The target is a DUF3168 domain-containing protein from Microbacteriaceae.

Target sequence: MGIVLASALVPTRFVDVEVLVLDFLTARIDAPVHTTVPAERPARFVRLWRNGGAAANRIVDRPQVTVEAWSTDSADAADLANRCRDLLLGAYTPMTLVRGVTEVSGPYSTPDPDTETPRYRFTVQLTVRAKR

Starting minibinder sequence: QFITEKEGKKVFKKAAGGKDRVSVRDIIFAIYAAYAKLNGEYDEFMAEDLYEEFVYDNPNMKYIYLNEVEALLRFMKIMLNLDQ

A model of the two together, with the target as the first chain:
């Protein structure tokens, strides 16, 4: 019986990284976490979305995820962003498919242009193994 | 880019040490190491990942024989996106 190539013949099944990071941060921070800006916006919350990134091969995806922390106070928005950043860079191992997290862009101030609400953004790249 | 069949068979013969077979894990790790050295690229998880993917498709295959090296190389090329 020869070598079976079934995994090579089926489409790759990468994880939805927005859901993965949403669940991870929701469990670990004291603010609501969303993938879009809610219509009923909380005074203090985190938003995240996949900003791009390409698969490295059939086994590994390298998504880039942007995280944005909002607060009524600029220092608090920065602290919240840094908390999320520290968790992703240093405490990602409970996400068992995630092999690593690297910083693409550290937190920077980008107040909401409509309301001047304080917010900070950062971007990380994850290395994520495909699921079976 | 990926190693040739000739190079793969050379890696097999070295890993086999005069025997007629090599464990699946050992030969995948040896081939990946040869590939990574040739390309100056190394992912510390990739050899284990390739082995796990191989075992998923081939759970009862414990050894690779010389005449199976070509098929193994093809599997690894495809998984590494090098068959395009």
């Amino acid at each position: 019986m020869g070598i079976v190539l079934a995994s090579a013949l089926v489409p790759t099944r990468f994880v939805d990284v927005e859901v993965l990071v949403l669940d991870f941060l929701t469990a670990r921070i004291d603010a609501p976490v969303h993938t879009t800006v809610p219509a009923e916006r909380p005074a203090r919350f985190v938003r995240l979305w996949r900003n791009g990134g390409a698969a490295a091969n059939r086994i590994v995806d390298r998504p880039q995820v942007t995280v944005e922390a909002w607060s009524t106070d600029s220092a608090d928005a920065a602290d919240l962003a840094n908390r999320c950043r520290d968790l992703l860079l240093g405490a990602y191992t409970p996400m068992t498919l995630v092999r690593g997290v690297t910083e693409v862009s550290g937190p920077y101030s980008t107040p909401d242009p409509d309301t001047e609400t304080p917010r900070y953004r950062f971007t990380v790249q994850l290395t994520v193994r495909a699921k079976r | 880019q990926f190693i040739t069949e000739k190079e793969g068979k050379k890696v097999f013969k070295k890993a086999a040490g005069g025997k007629d077979r090599v464990s699946v894990r050992d030969i995948i790790f040896a081939i990946y190491a040869a590939y990574a050295k040739l390309n100056g690229e190394y992912d510390e998880f990739m050899a284990e990942d390739l082995y796990e993917e191989f075992v998923y498709d081939n759970p009862n295959m414990k050894y690779i024989y010389l005449n199976e090296v070509e098929a193994l190389l093809r599997f690894m090329k495809i998984m590494l996106n090098l068959d395009q």

All structures and outcomes here are computed predictions, and none has been tested by experiment.

## Round 1: M79V

Following M79V in the binder's helix 4, predicted binding falls below that of the reference, meaning the best design so far (here, the starting one). M79 rests against target S7, R58 and I59. Valine keeps the backbone hydrogen bond to R58 but packs only against I59, and binder D49 and L50 lose their own hold on I59. A short, β-branched side chain seems to fill this space poorly.

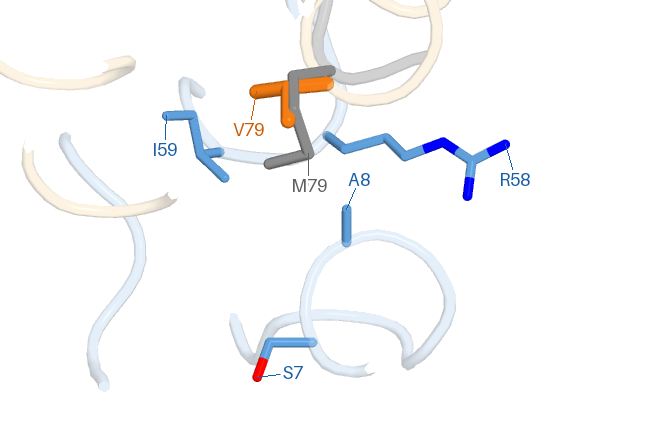
M79V beside target S7, R58 and I59, with the old side chain gray, the new one orange and target residues blue. Each close-up shows one of several predicted models, with close polar atoms joined by dashes; the discussion ignores those that don't recur across predictions.

## Round 2: F45Y

The computed outcome for F45Y, in helix 3, is a wash, and the reference stays. Either ring lies against target R99, and the tyrosine hydroxyl finds no new partner.

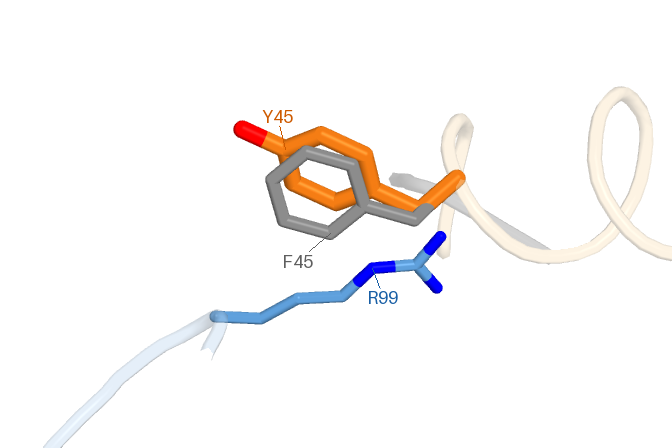
F45Y beside target R99.

## Round 3: E53G

The E53G variant's predicted affinity sinks far below the reference. In helix 3, E53 leans on target I59 and forms salt bridges with target R129 and R132. With glycine, the binder cannot be placed reliably on the target. Losing both charge and packing is a likely cause, and glycine may also weaken the helix.

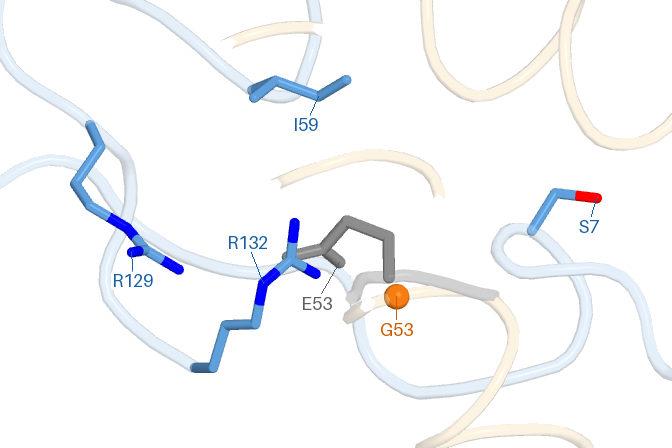
E53G with target I59, R129 and R132.

## Round 4: M79L

Once M79L is in the sequence, affinity is expected to be about the same, so methionine stays. Leucine retains the backbone hydrogen bond to target R58 and packs against target A8 and I59. It reaches farther than valine and suits a helix better, which may be why it is tolerated.

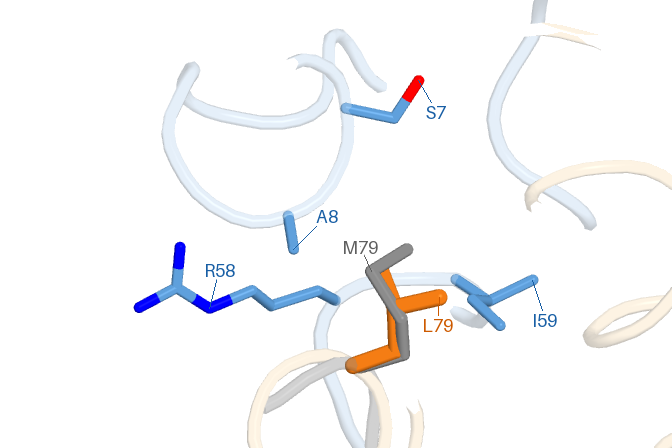
M79L near target A8, R58 and I59.

## Round 5: E53D

Per the model, E53D probably lowers affinity. Aspartate still pairs with target R129 and R132 but no longer reaches I59, and a new salt bridge from binder D43 to target R62 does not make up the difference. Glutamate's length appears to matter alongside its charge.

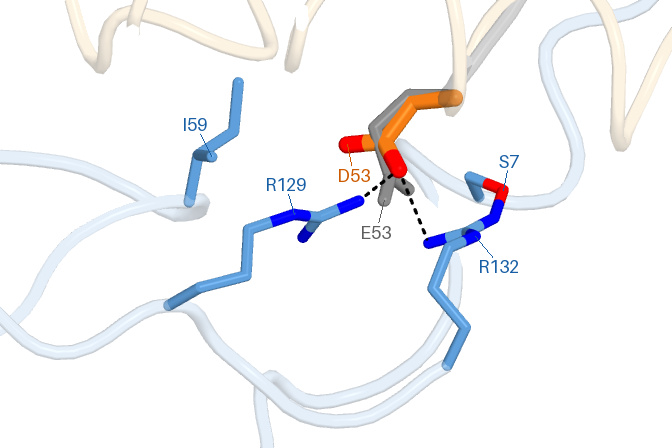
E53D with target I59, R129 and R132.

## Round 6: D57E/N81D

Following D57E/N81D, modelled binding is reduced. Binder D57, in helix 3, sits against target V4, A6 and S7, with hydrogen bonds to the side chain and backbone of S7. Glutamate touches only S7 and loses the backbone bond, while binder loop residue 81 meets target N57 either way. The contacts suggest a poorer fit at binder position 57, but neither change is tested alone.

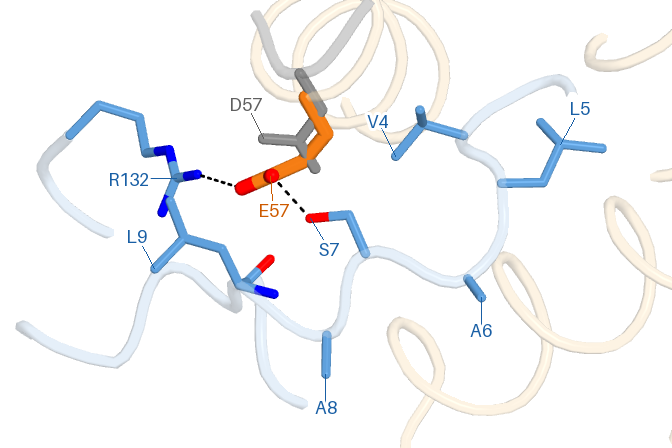
D57E alongside target V4, A6 and S7.

## Round 7: A71V

Against the reference, the predicted outcome for A71V is a draw, and the change is not kept. In helix 4, alanine touches target I3, and valine reaches L5 as well. Extra hydrophobic contact here seems to buy little.

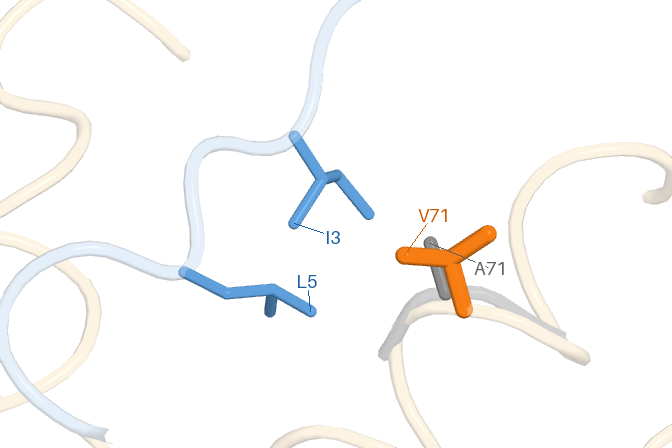
A71V beside target I3 and L5.

## Round 8: D57N/A71N

The D57N/A71N variant's predicted affinity rises above the reference, and both changes are carried forward. Now neutral, binder residue 57 leaves target A6 and S7, lies against V4 and L9, and hydrogen bonds to the backbone of V10. Binder N71 touches target I3 and L5.

Nearby, binder Y56 gains target V10, binder R74 gains target L5, and binder F75 switches from L5 to L9. An amide can donate hydrogen bonds as well as accept them, which may favor this new fit along the target loop, though the gain belongs to the pair of changes.

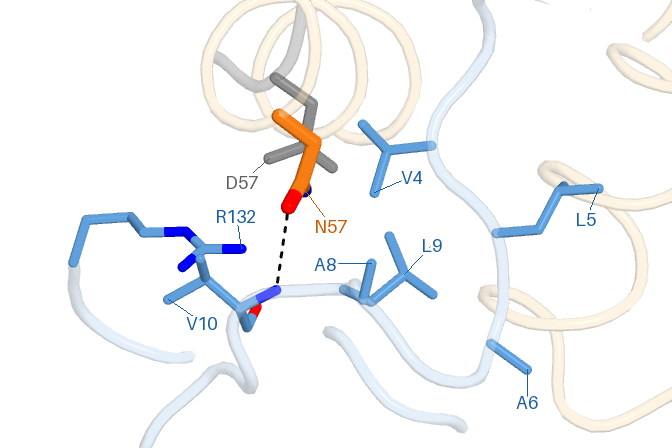
D57N alongside target V4, L9 and V10.

## Round 9: L50R

With L50R in helix 3, affinity is expected to be much lower than that of the new reference. Leucine covers target I59, whereas the arginine variant has no dependable bound arrangement. A long, charged side chain probably suits neither this hydrophobic spot nor the target arginines nearby.

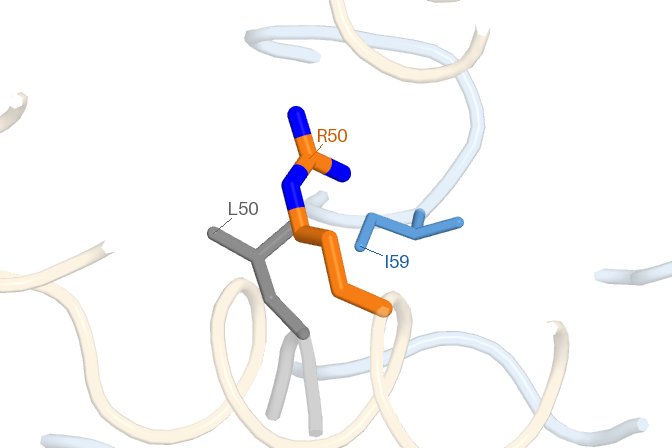
L50R beside target I59.

## Round 10: M46D/L80F

Per the model, M46D/L80F probably lowers affinity sharply. Binder M46 only grazes target N57, I59 and V60, and binder L80 only grazes target N57, yet the variant yields no trustworthy complex. Such light contacts do not explain the loss, and either change could be responsible.

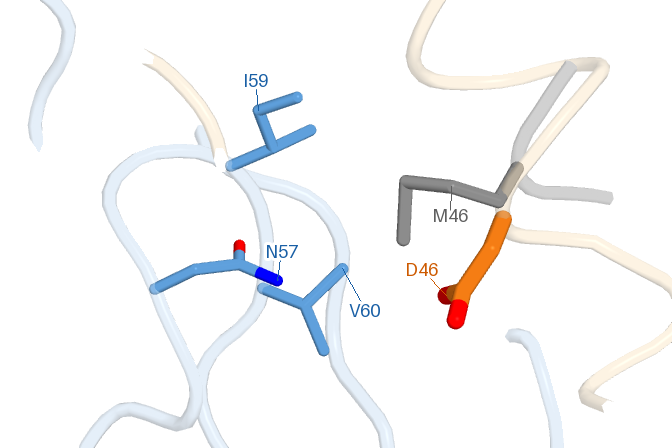
M46D near target N57, I59 and V60.

## Round 11: E53K

Following E53K, predicted binding is greatly reduced. The binder's placement becomes uncertain, as it does with glycine. Lysine puts a positive charge where glutamate pairs with target R129 and R132, so repulsion plausibly replaces attraction.

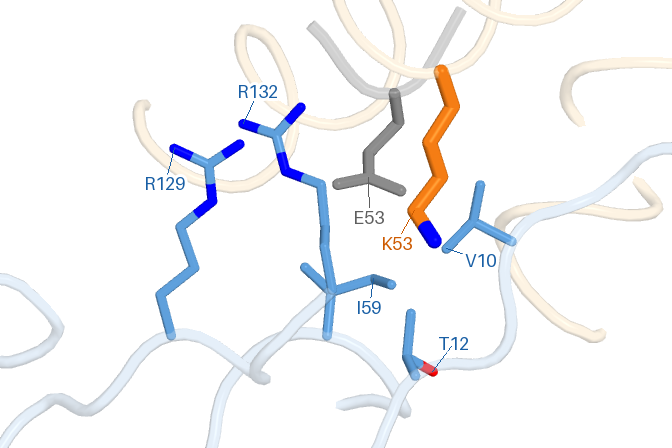
E53K with target I59, R129 and R132.

## Round 12: D49S/N58L

The computed outcome for D49S/N58L is a large loss against the reference. In helix 3, D49 touches target I59 and forms salt bridges with target R99 and R129; serine offers only packing and a hydrogen bond to R129. In the binder's loop, N58 hydrogen bonds to the backbone of target V4, whereas leucine merely brushes I3. Each change removes a polar anchor, so both may contribute.

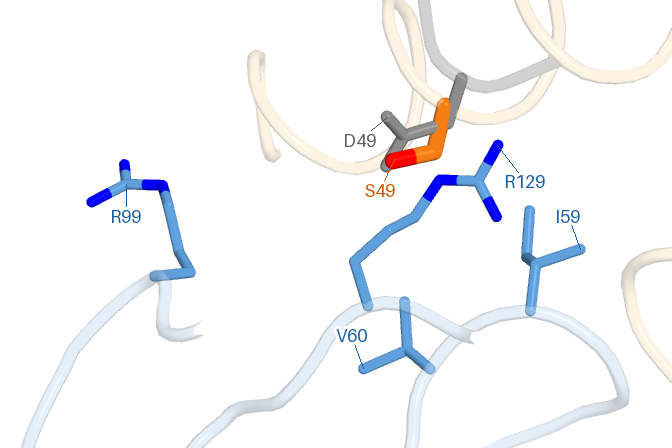
D49S with target I59, R99 and R129.

## Round 13: F45A

The F45A variant's modelled affinity drops far below the reference. Alanine loses target R99 and finds no lasting contact in its place. Farther off, binder N57 lets go of target V4 and V10. Since tyrosine is tolerated, position 45 seems to need a broad ring to lie against the arginine.

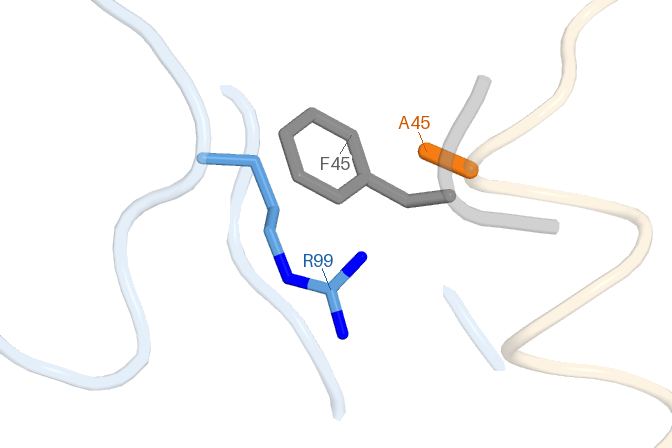
F45A beside target R99.

## Round 14: Y56F

Once Y56F is in helix 3, expected affinity is essentially unchanged, and the reference keeps tyrosine. Both rings rest on target V10 and R132, suggesting that the hydroxyl contributes little.

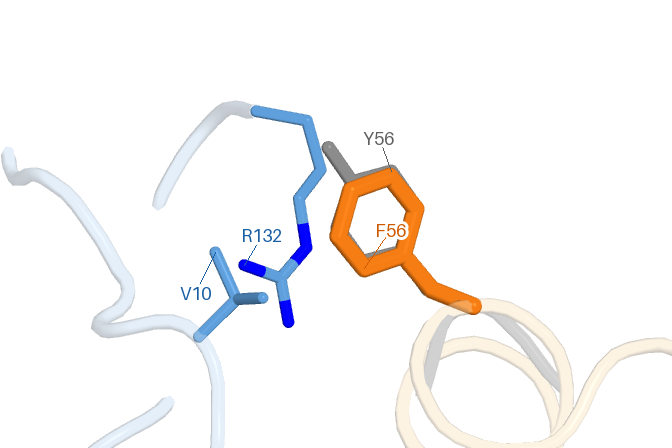
Y56F with target V10 and R132.

## Round 15: F54W/N71F

Per the model, F54W/N71F probably weakens binding. Binder F54 contacts target I3, but tryptophan makes no consistent contact, while F71 touches target I3 and L5 as asparagine does. Binder N57 and N58 both lose target V4, including the hydrogen bond from N58. Added bulk at either position may displace the target loop.

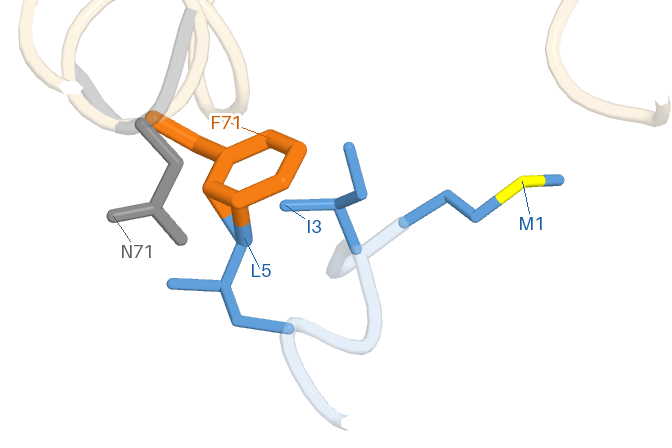
N71F near target M1, I3 and L5.

## Round 16: I64N

Following I64N, in a binder loop, computed binding is reduced. Isoleucine only skims target I3, and asparagine has no stable target partner. Elsewhere, binder Y56 and N57 lose target V10, and binder N71 loses target L5. The effect looks indirect: isoleucine may help support the surface that holds the target loop.

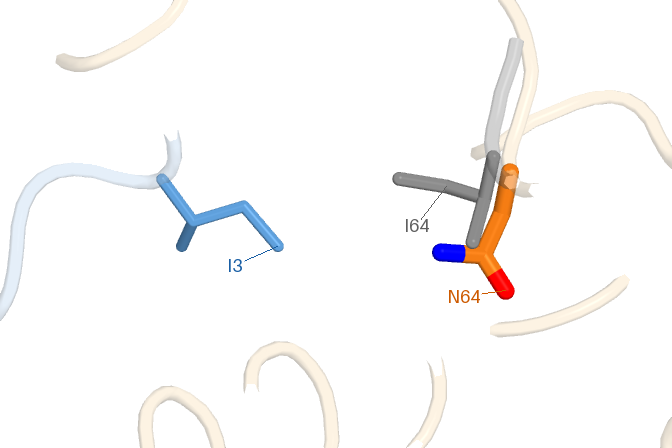
I64N beside target I3.

## Round 17: N67L/F75W

The predicted outcome for N67L/F75W, both in helix 4, is a loss. Binder residue 67 has no persistent target contact in either form. F75 sits against target L9, whereas tryptophan only brushes V4, L5 and S7, and binder N57 loses its hydrogen bond to target V10. The larger ring may fit poorly, although N67L cannot be ruled out.

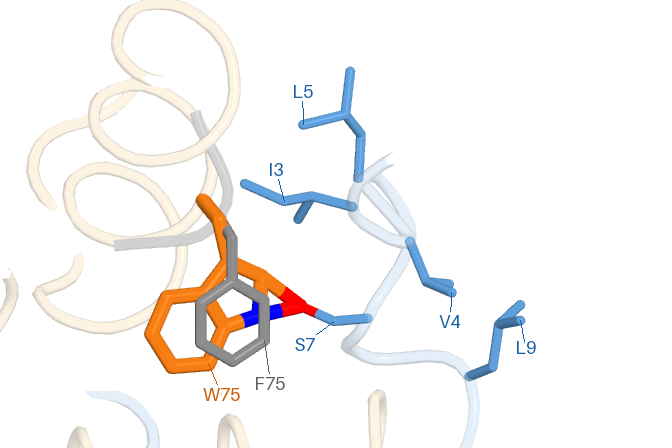
F75W near target V4, L5, S7 and L9.

## Round 18: Y56R

The Y56R variant's predicted affinity rises above the reference, and the change is kept. Arginine maintains contact with target V10, leaves R132 and adds a hydrogen bond to the backbone of target P11. Target R132 switches its salt bridge from binder E53 to E52, and binder N57 now also packs against V10. A long, flexible donor probably reaches a backbone carbonyl that neither aromatic residue engages.

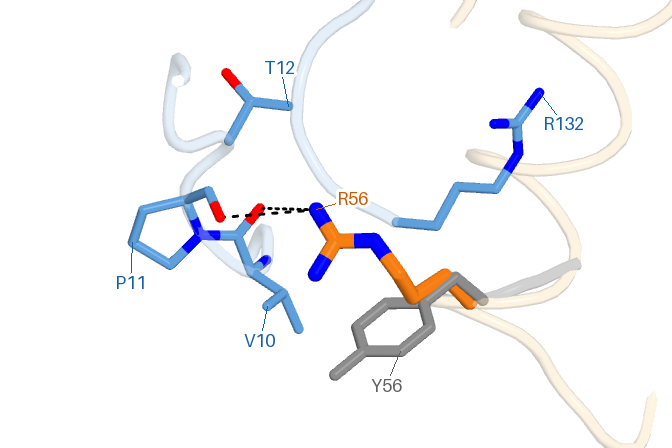
Y56R with target V10, P11 and R132.

## Round 19: M46N/D49Y

Once M46N/D49Y is in the sequence, affinity is expected to be far lower than that of the new reference. No reliable bound structure emerges. Tyrosine removes the charge that pairs D49 with target R99 and R129, a plausible cause. However, both variants that replace the lightly engaged M46 fare badly, so that change may matter too.

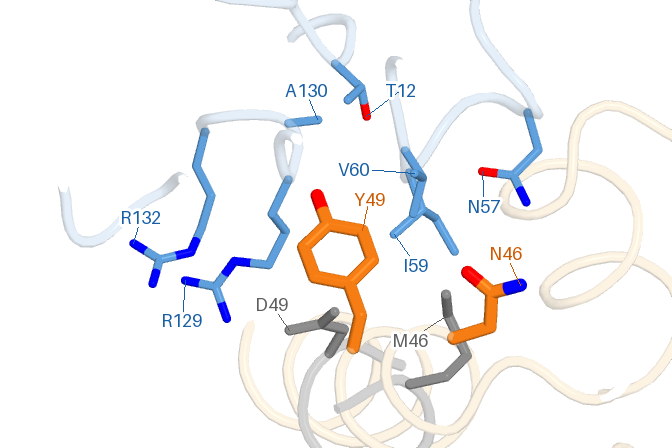
M46N/D49Y near target N57, I59, V60 and R129.

## What the target wants

The best design carries Y56R/D57N/A71N. It is predicted to bind far better than the starting design, and its interface is modelled with confidence.

Final sequence: QFITEKEGKKVFKKAAGGKDRVSVRDIIFAIYAAYAKLNGEYDEFMAEDLYEEFVRNNPNMKYIYLNEVENLLRFMKIMLNLDQ

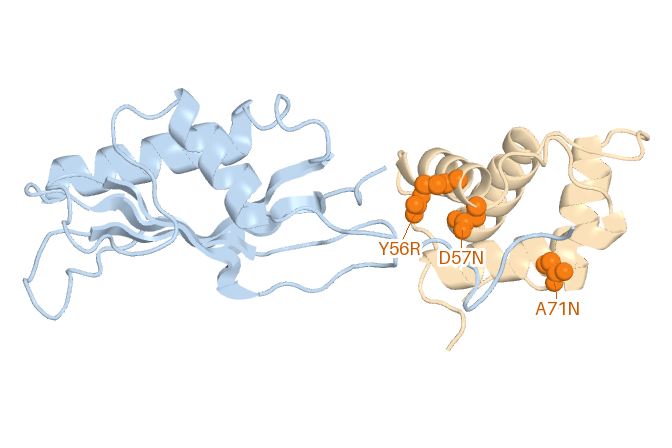
The final complex, with the target pale blue, the binder pale orange and side chains that differ from the start as orange spheres.

The predictions favor an acidic face on helix 3, with binder D49, E52 and E53 meeting target R99, R129 and R132. Glutamate is preferred at 53, where it also reaches target I59. Around these charges, they favor an aromatic ring at binder position 45 against target R99, and leucine at 50 and methionine or leucine at 79 against target I59.

Along the target's N-terminal loop, the predictions favor polar side chains that bond to the backbone: binder R56 to target P11, binder N57 to V10 and binder N58 to V4. Binder F54, N71 and F75 cover that loop's I3, L5 and L9, with isoleucine preferred to asparagine at binder position 64.

They argue against removing or reversing the charge at binder position 53, placing arginine at 50, and shrinking 45 to alanine or 79 to valine. Less certainly, because the changes come in pairs, they also disfavor replacing binder M46, D49 or N58 and introducing tryptophan at 54 or 75.